# Reshaping a helical minibinder against Skp

A lysine stood out at the edge of a hydrophobic patch on the target, offering a binder both a charged tip to pair with and an aliphatic stem to lean on. That target was the outer membrane chaperone Skp from Alphaproteobacteria, and the binder had 72 residues. All structures were computed, and each outcome reflects a prediction model's rating of the interface, not a measurement.

Target sequence: MKNLKYLLLFFILIFSSPTSYSQSNIATLDVVKLLKDSKAAISMKDQLNAVAKKYSEEDQKKQKEIQKQEEELLRQKSTLTPEAFSDRKNTFEKQVIEFNKNSQNKRKALAKAEKDAVNQIEEEVEKIVKSIIETEKITAVFRNSAVILSDTTIDITDKVVDELNKKLSNVTVSVTP

Starting binder: DMVDRRLARMIIPEIENVIKLMEPDYRAKIEAEIARIQQTMTPEEQVEALDALKKEAKAQYKKMLAERAANN

The predicted pose of the binder on its target:
Amino acid sequence: MKNLKYLLLFFILIFSSPTSYSQSNIATLDVVKLLKDSKAAISMKDQLNAVAKKYSEEDQKKQKEIQKQEEELLRQKSTLTPEAFSDRKNTFEKQVIEFNKNSQNKRKALAKAEKDAVNQIEEEVEKIVKSIIETEKITAVFRNSAVILSDTTIDITDKVVDELNKKLSNVTVSVTP
Amino acid sequence: DMVDRRLARMIIPEIENVIKLMEPDYRAKIEAEIARIQQTMTPEEQVEALDALKKEAKAQYKKMLAERAANN
């Protein structure tokens, strides 16, 4: 009876585990630096800039052609019949509409290509961060935009950039107007 | 330019979040500097200037916290 009382008390103590608070490891990540300095980001920027330059040159050339056609149309106004002038004016107006539509489609295609390239980089970064979380027992990674101040010892940006540069040195940029 | 415009748009909220916690006169100074950068600089120049302004704002916030701790 006396020993049973102490056995019950001992049994209660064994099952009454103290609540322990484990210290969670957190890290910070500078996504701006990833999109500025990584090889994948530089590859993306160079490819998008090259296409943007090509489209600007195409649009400049086409705009000069349209300007020439407008000047010719104005010269012909006094020498053509009303019907012939109207036909040429309608053709000119269709070319202007087509130019504006094509220019808009090129801008939209560039914006989509940038978004898709950024998504490729972010997807690879997510895989790298998941691996670092598992290896280093990290509970959460915060973007620098979510943090006012942090100790540089919890900043994993350089590690992520180094790993990203090994795994994704170029992104696929496909621009389809 | 489009990538640098994206980067500039990402930096500005980081500056805004720090200065929200600071004195109104300092906030006004930094907001004016952001506006000046946006109005007078190319996207590439904006990224560099906004990064520098972010570092300045964080250093000033750290100084403010140190002054509060010393006064308590």

Binder helix 1 made most of the starting contacts, while helix 3 reached that lysine, Skp Lys36, and the loop carrying Skp Ile148 and Leu149. Every mutant combined two binder replacements, so neither could be judged alone.

## 1. Asp1Glu + Asp4Gly

This mutant scored below the starting design, which remained the current lead. Binder residue 1 only grazed Skp Asn49 in either form, but Gly4 gave up a salt bridge to Skp Lys45. That loss, along with glycine's poor helix propensity, was the likelier cause.

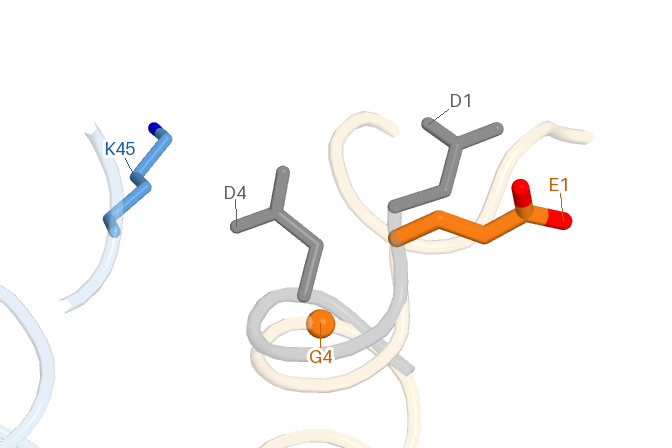
Asp1Glu + Asp4Gly near Skp Lys45, with old side chains gray, new ones orange and target residues blue. Here and below, any dashes link polar atoms that lie close in one sampled model; some don't hold up in repeat predictions, and the text doesn't count them.

## 2. Asn17Pro + Asp51Asn

The pair scored above the start and became the current lead. Pro17 lost a hydrogen bond to the backbone of Skp Ser145 and only brushed Ile148, while Asn51 lost the salt bridge to Skp Lys36. However, binder Val18 now packed against Skp Ile148, and this hydrophobic contact may have outweighed both polar losses.

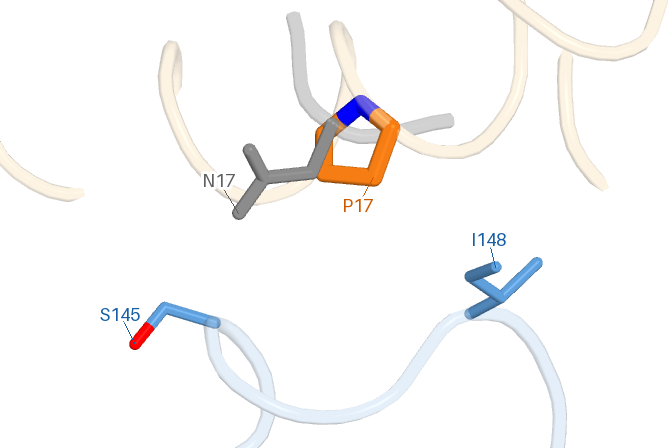
Asn17Pro beside Skp Ser145 and Ile148.

## 3. Leu7Phe + Val47Leu

These replacements scored far below the current lead, and the binder could not be placed reliably. Its Leu7 had nestled among Skp Val32, Leu35 and Lys36, with its Val47 against the same lysine. Enlarging both side chains may have overcrowded that spot.

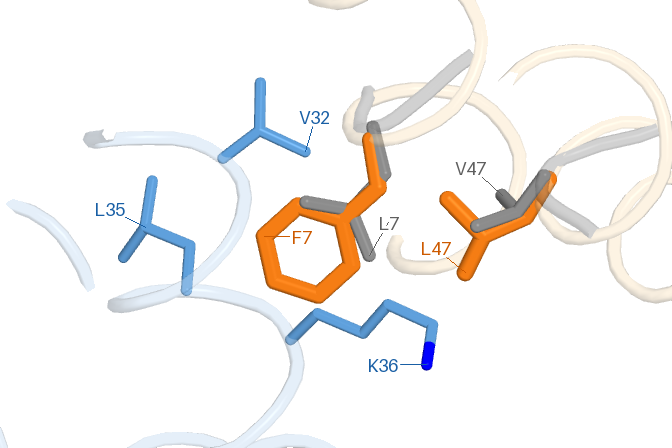
Leu7Phe + Val47Leu laid onto the earlier design's pose, with Skp Val32, Leu35 and Lys36.

## 4. Val3Gln + Asn51Asp

This mutant came in far below the current lead. Binder Val3 had rested on Skp Met44 and Lys45, whereas Gln3 lay against Lys45 and Leu48. The restored binder Asp51 did not recover its salt bridge. A polar amide was probably a poor substitute for valine beside the methionine.

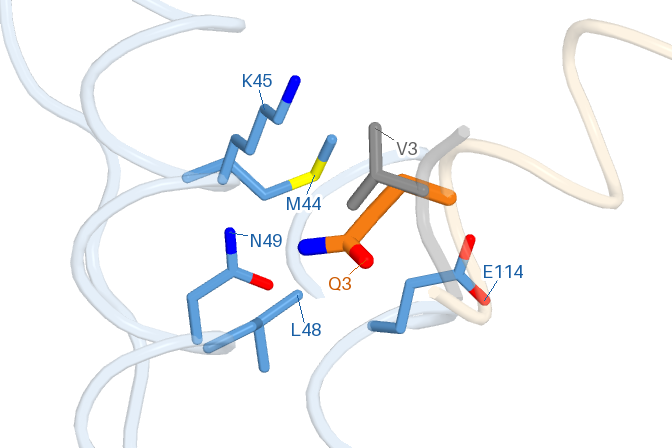
Val3Gln among Skp Met44, Lys45 and Leu48.

## 5. Met2Ile + Asn51Leu

The combination scored above the current lead and took its place, carrying Pro17 along. Binder Met2 had touched Skp Leu48, Leu110 and Glu114; Ile2 kept Glu114 and exchanged the leucines for Ala111. On helix 3, Leu51 packed against Skp Lys36, which asparagine had scarcely reached. Leucine plausibly suited the lysine's aliphatic stem, though either replacement could have brought the gain.

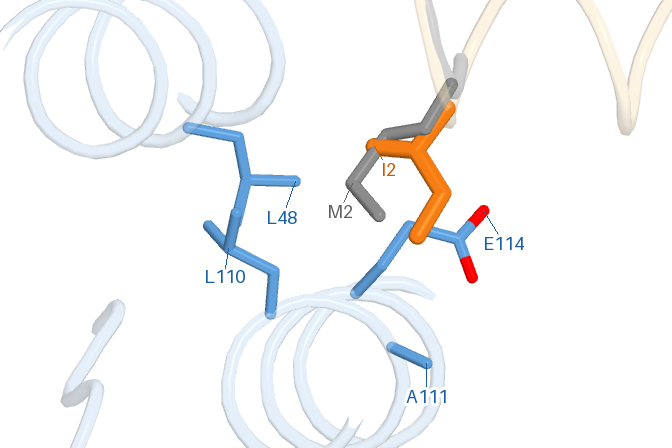
Met2Ile with Skp Leu48, Leu110, Ala111 and Glu114.

## 6. Pro13Tyr + Glu14Asn

This mutant scored below the new lead. Tyr13 made fuller contact with Skp Ser145 than proline had. Binder Glu14, although close to the like-charged Skp Asp30, had packed against Skp Asn144 and Ser145, and Asn14 kept only the serine. Any relief of repulsion was apparently outweighed.

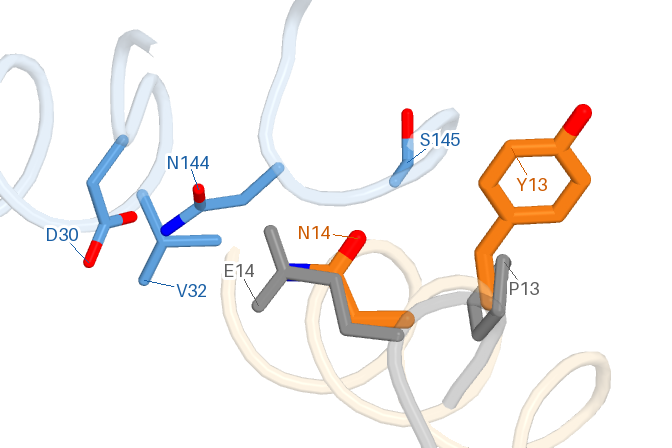
Pro13Tyr + Glu14Asn near Skp Asp30, Asn144 and Ser145.

## 7. Glu14Gln + Pro17Asn

The score fell below that of the current lead. Gln14 hydrogen-bonded to Skp Asp30, binder Lys54 formed a salt bridge with the same aspartate, and Asn17 bonded to the backbone of Skp Val147 while touching Ile148. Yet binder Val18 left Ile148 and residue 14 left Skp Asn144, suggesting that packing mattered more here than added polar bonds.

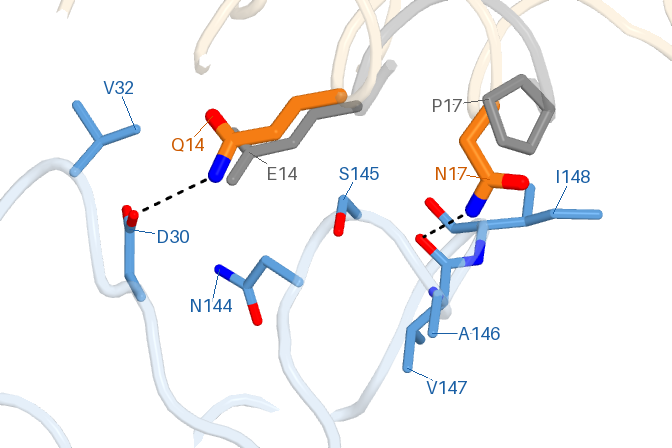
Glu14Gln + Pro17Asn with Skp Asp30 and the stretch from Asn144 to Ile148.

## 8. Arg6Glu + Pro13Arg

Together these scored far below the current lead. Binder Arg6 had formed a salt bridge with Skp Glu114 and lain against Val118; Glu6 hardly touched Glu114, and Arg13 found no steady partner. Binder Ile2 also shifted from Skp Ala111 to Leu110. Putting an acid opposite an acid was the most plausible problem.

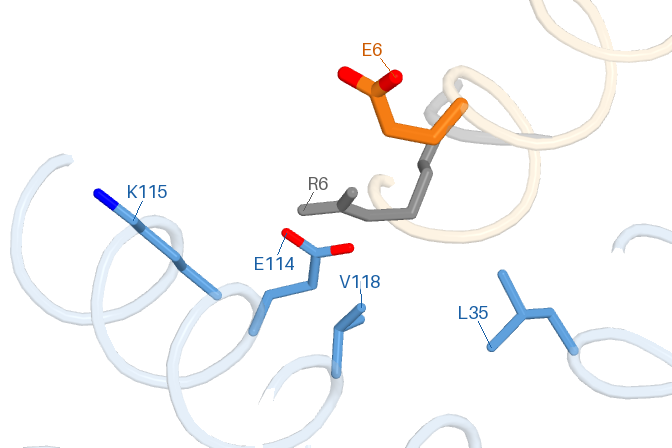
Arg6Glu opposite Skp Glu114 and Val118.

## 9. Arg6Met + Lys58Tyr

This mutant landed far below the current lead, with no trustworthy pose to inspect. Methionine could not replace the charge pairing of binder Arg6 with Skp Glu114. Tyrosine may also have fitted poorly where binder Lys58 had met Skp Leu149.

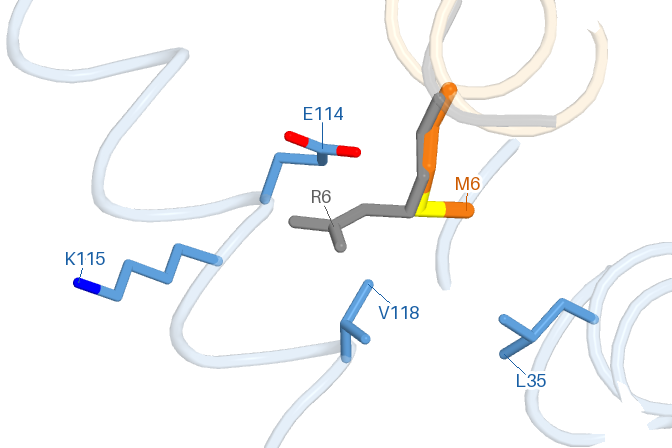
Arg6Met with Skp Leu35, Glu114, Lys115 and Val118.

## 10. Pro13Gln + Tyr61Ala

The pair scored about level with the current lead and was not carried forward. Gln13, like proline, only skimmed Skp Ser145. Ala61 gave up nearly all the tyrosine's packing on Skp Ile148 and Leu149, which suggested that this helix 3 contact contributed little.

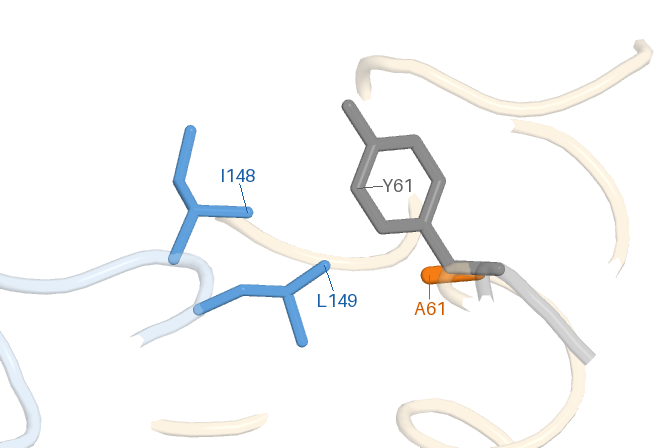
Tyr61Ala beside Skp Ile148 and Leu149.

## 11. Leu7Glu + Leu51Arg

These replacements put the score far below the current lead's and left the binder's placement uncertain. Glu7 would have brought a charge against Skp Val32 and Leu35, and Arg51 a like charge beside Skp Lys36. Either could have disrupted the packing the leucines had supplied.

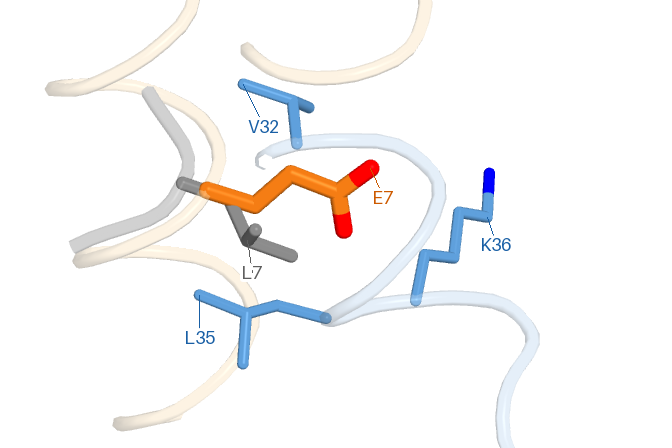
Leu7Glu at Skp Val32, Leu35 and Lys36.

## 12. Glu14Ala + Val18Ala

The double alanine mutant scored below the current lead. Ala14 retained only Skp Ser145, and binder residues 18 and 21 both lost Skp Ile148. Binder Lys58 left Skp Leu149 to hydrogen-bond with Asn144. Thinner hydrophobic cover over the target loop probably contributed.

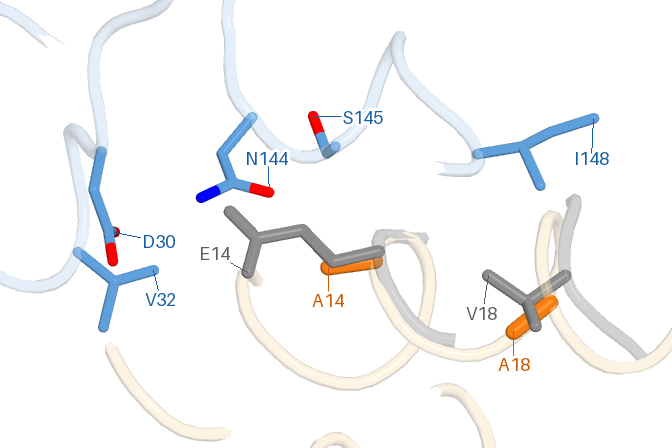
Glu14Ala + Val18Ala near Skp Asn144, Ser145 and Ile148.

## 13. Ile11Val + Glu14Thr

This combination scored far below the current lead. Val11 still touched Skp Val32, and Thr14 kept Skp Asn144 and Ser145 without placing a charge near Asp30. The contacts did not explain so large a drop.

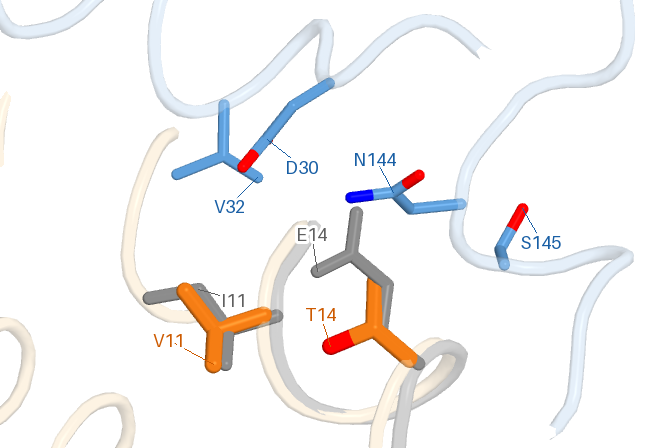
Ile11Val + Glu14Thr with Skp Asp30, Val32, Asn144 and Ser145.

## 14. Glu14Asn + Lys58Glu

Here the score was below the current lead's. Asn14 held Skp Asn144 and Ser145 and added a hydrogen bond to the serine's backbone. Glu58 stayed on Skp Leu149, and binder Pro17 settled against Skp Ile148. Again, the contacts offered no clear reason.

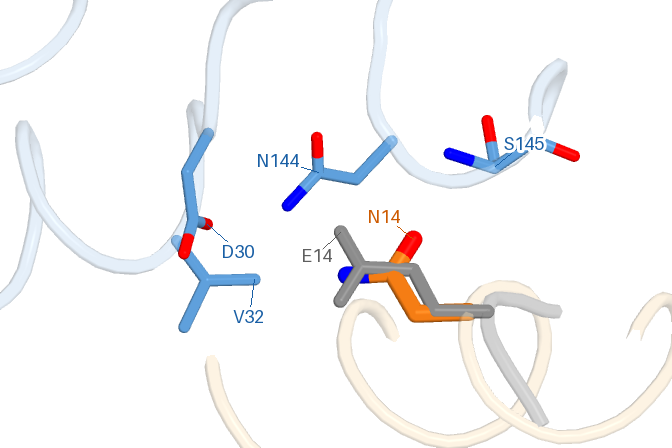
Glu14Asn beside Skp Asp30, Asn144 and Ser145.

## 15. Glu14Leu + Lys58Leu

The two leucines scored far below the current lead. Leu14 kept Skp Ser145 but lost Asn144, Leu58 only grazed Skp Ile148 and Leu149, and binder Val18 came away from Ile148. Greater hydrophobicity seemingly could not make up for a looser fit.

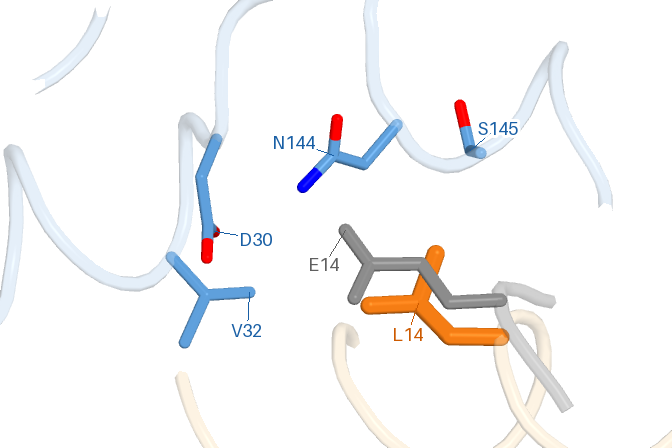
Glu14Leu near Skp Asp30, Asn144 and Ser145.

## 16. Asp1Glu + Arg6Ile

This mutant fell far below the current lead and yielded no dependable pose. In the lead, the backbone of binder Asp1 hydrogen-bonded to Skp Asn49, which glutamate could in principle also do. Suspicion therefore fell on Ile6, which lacked the reach and charge to pair with Skp Glu114.

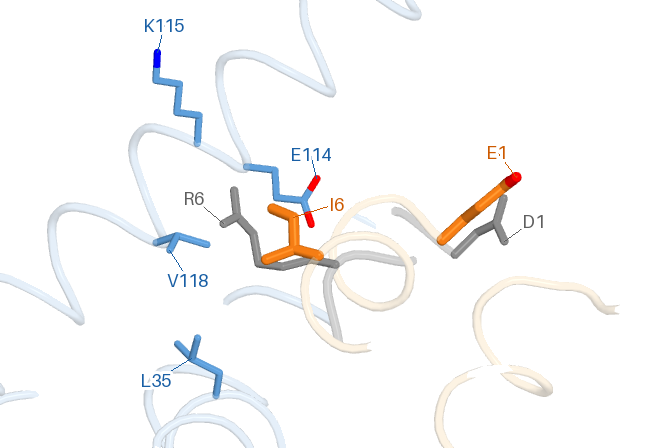
Asp1Glu + Arg6Ile, with Skp Glu114 and Val118.

## 17. Val3Lys + Leu51Ile

The pair scored far below the current lead, and its docking was unresolved. Lys3 would have set a positive charge beside Skp Lys45, where valine had packed. The β-branched Ile51 may also have met Skp Lys36 less well than leucine.

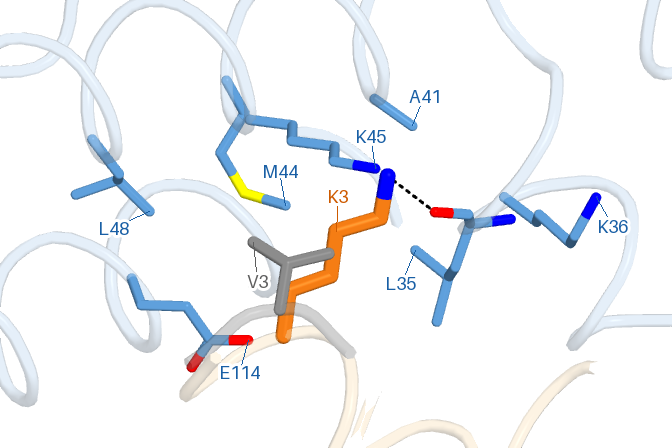
Val3Lys near Skp Met44, Lys45 and Leu48.

## The best design

The best design was mutant 5, carrying Met2Ile + Asn17Pro + Asp51Leu relative to the start. It scored far above the starting binder, and its interface was predicted with confidence.

Final binder: DIVDRRLARMIIPEIEPVIKLMEPDYRAKIEAEIARIQQTMTPEEQVEALLALKKEAKAQYKKMLAERAANN

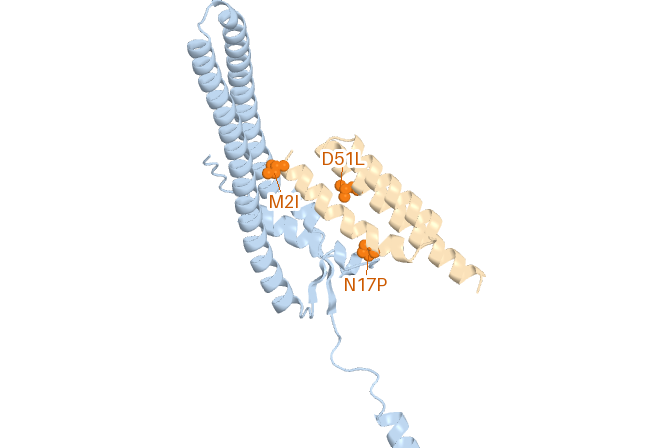
The final complex, with Skp pale blue, the binder pale orange and side chains that differ from the start as orange spheres.

## What the predictions favored

The predictions favored an aliphatic face on binder helix 1: Val3 against Skp Met44 and Lys45, and Leu7, Met10 and Ile11 over the patch formed by Skp Val31, Val32 and Leu35. Ile2 extended this face to Skp Ala111. Complementary charges flanked it, with binder Asp4 at Skp Lys45 and binder Arg6 at Skp Glu114. Every mutant lacking that arginine scored far below the lead.

Skp Lys36 was best accommodated by binder Leu7, Val47 and Leu51 packing around it while binder Glu48 supplied a salt bridge. At Skp Ile148, the favored cover was hydrophobic, from binder Val18 and Leu21, whereas the ring of Tyr61 appeared dispensable. Binder Glu14 looked worth keeping despite its acidic neighbor, since every mutant replacing it scored lower, although always with a second change.

With that same caution about paired changes, the predictions argued against polar or charged residues at binder position 3, glycine at 4, loss of arginine at 6, extra bulk or charge at 7, and trading the packing on Skp Ile148 for more hydrogen bonds.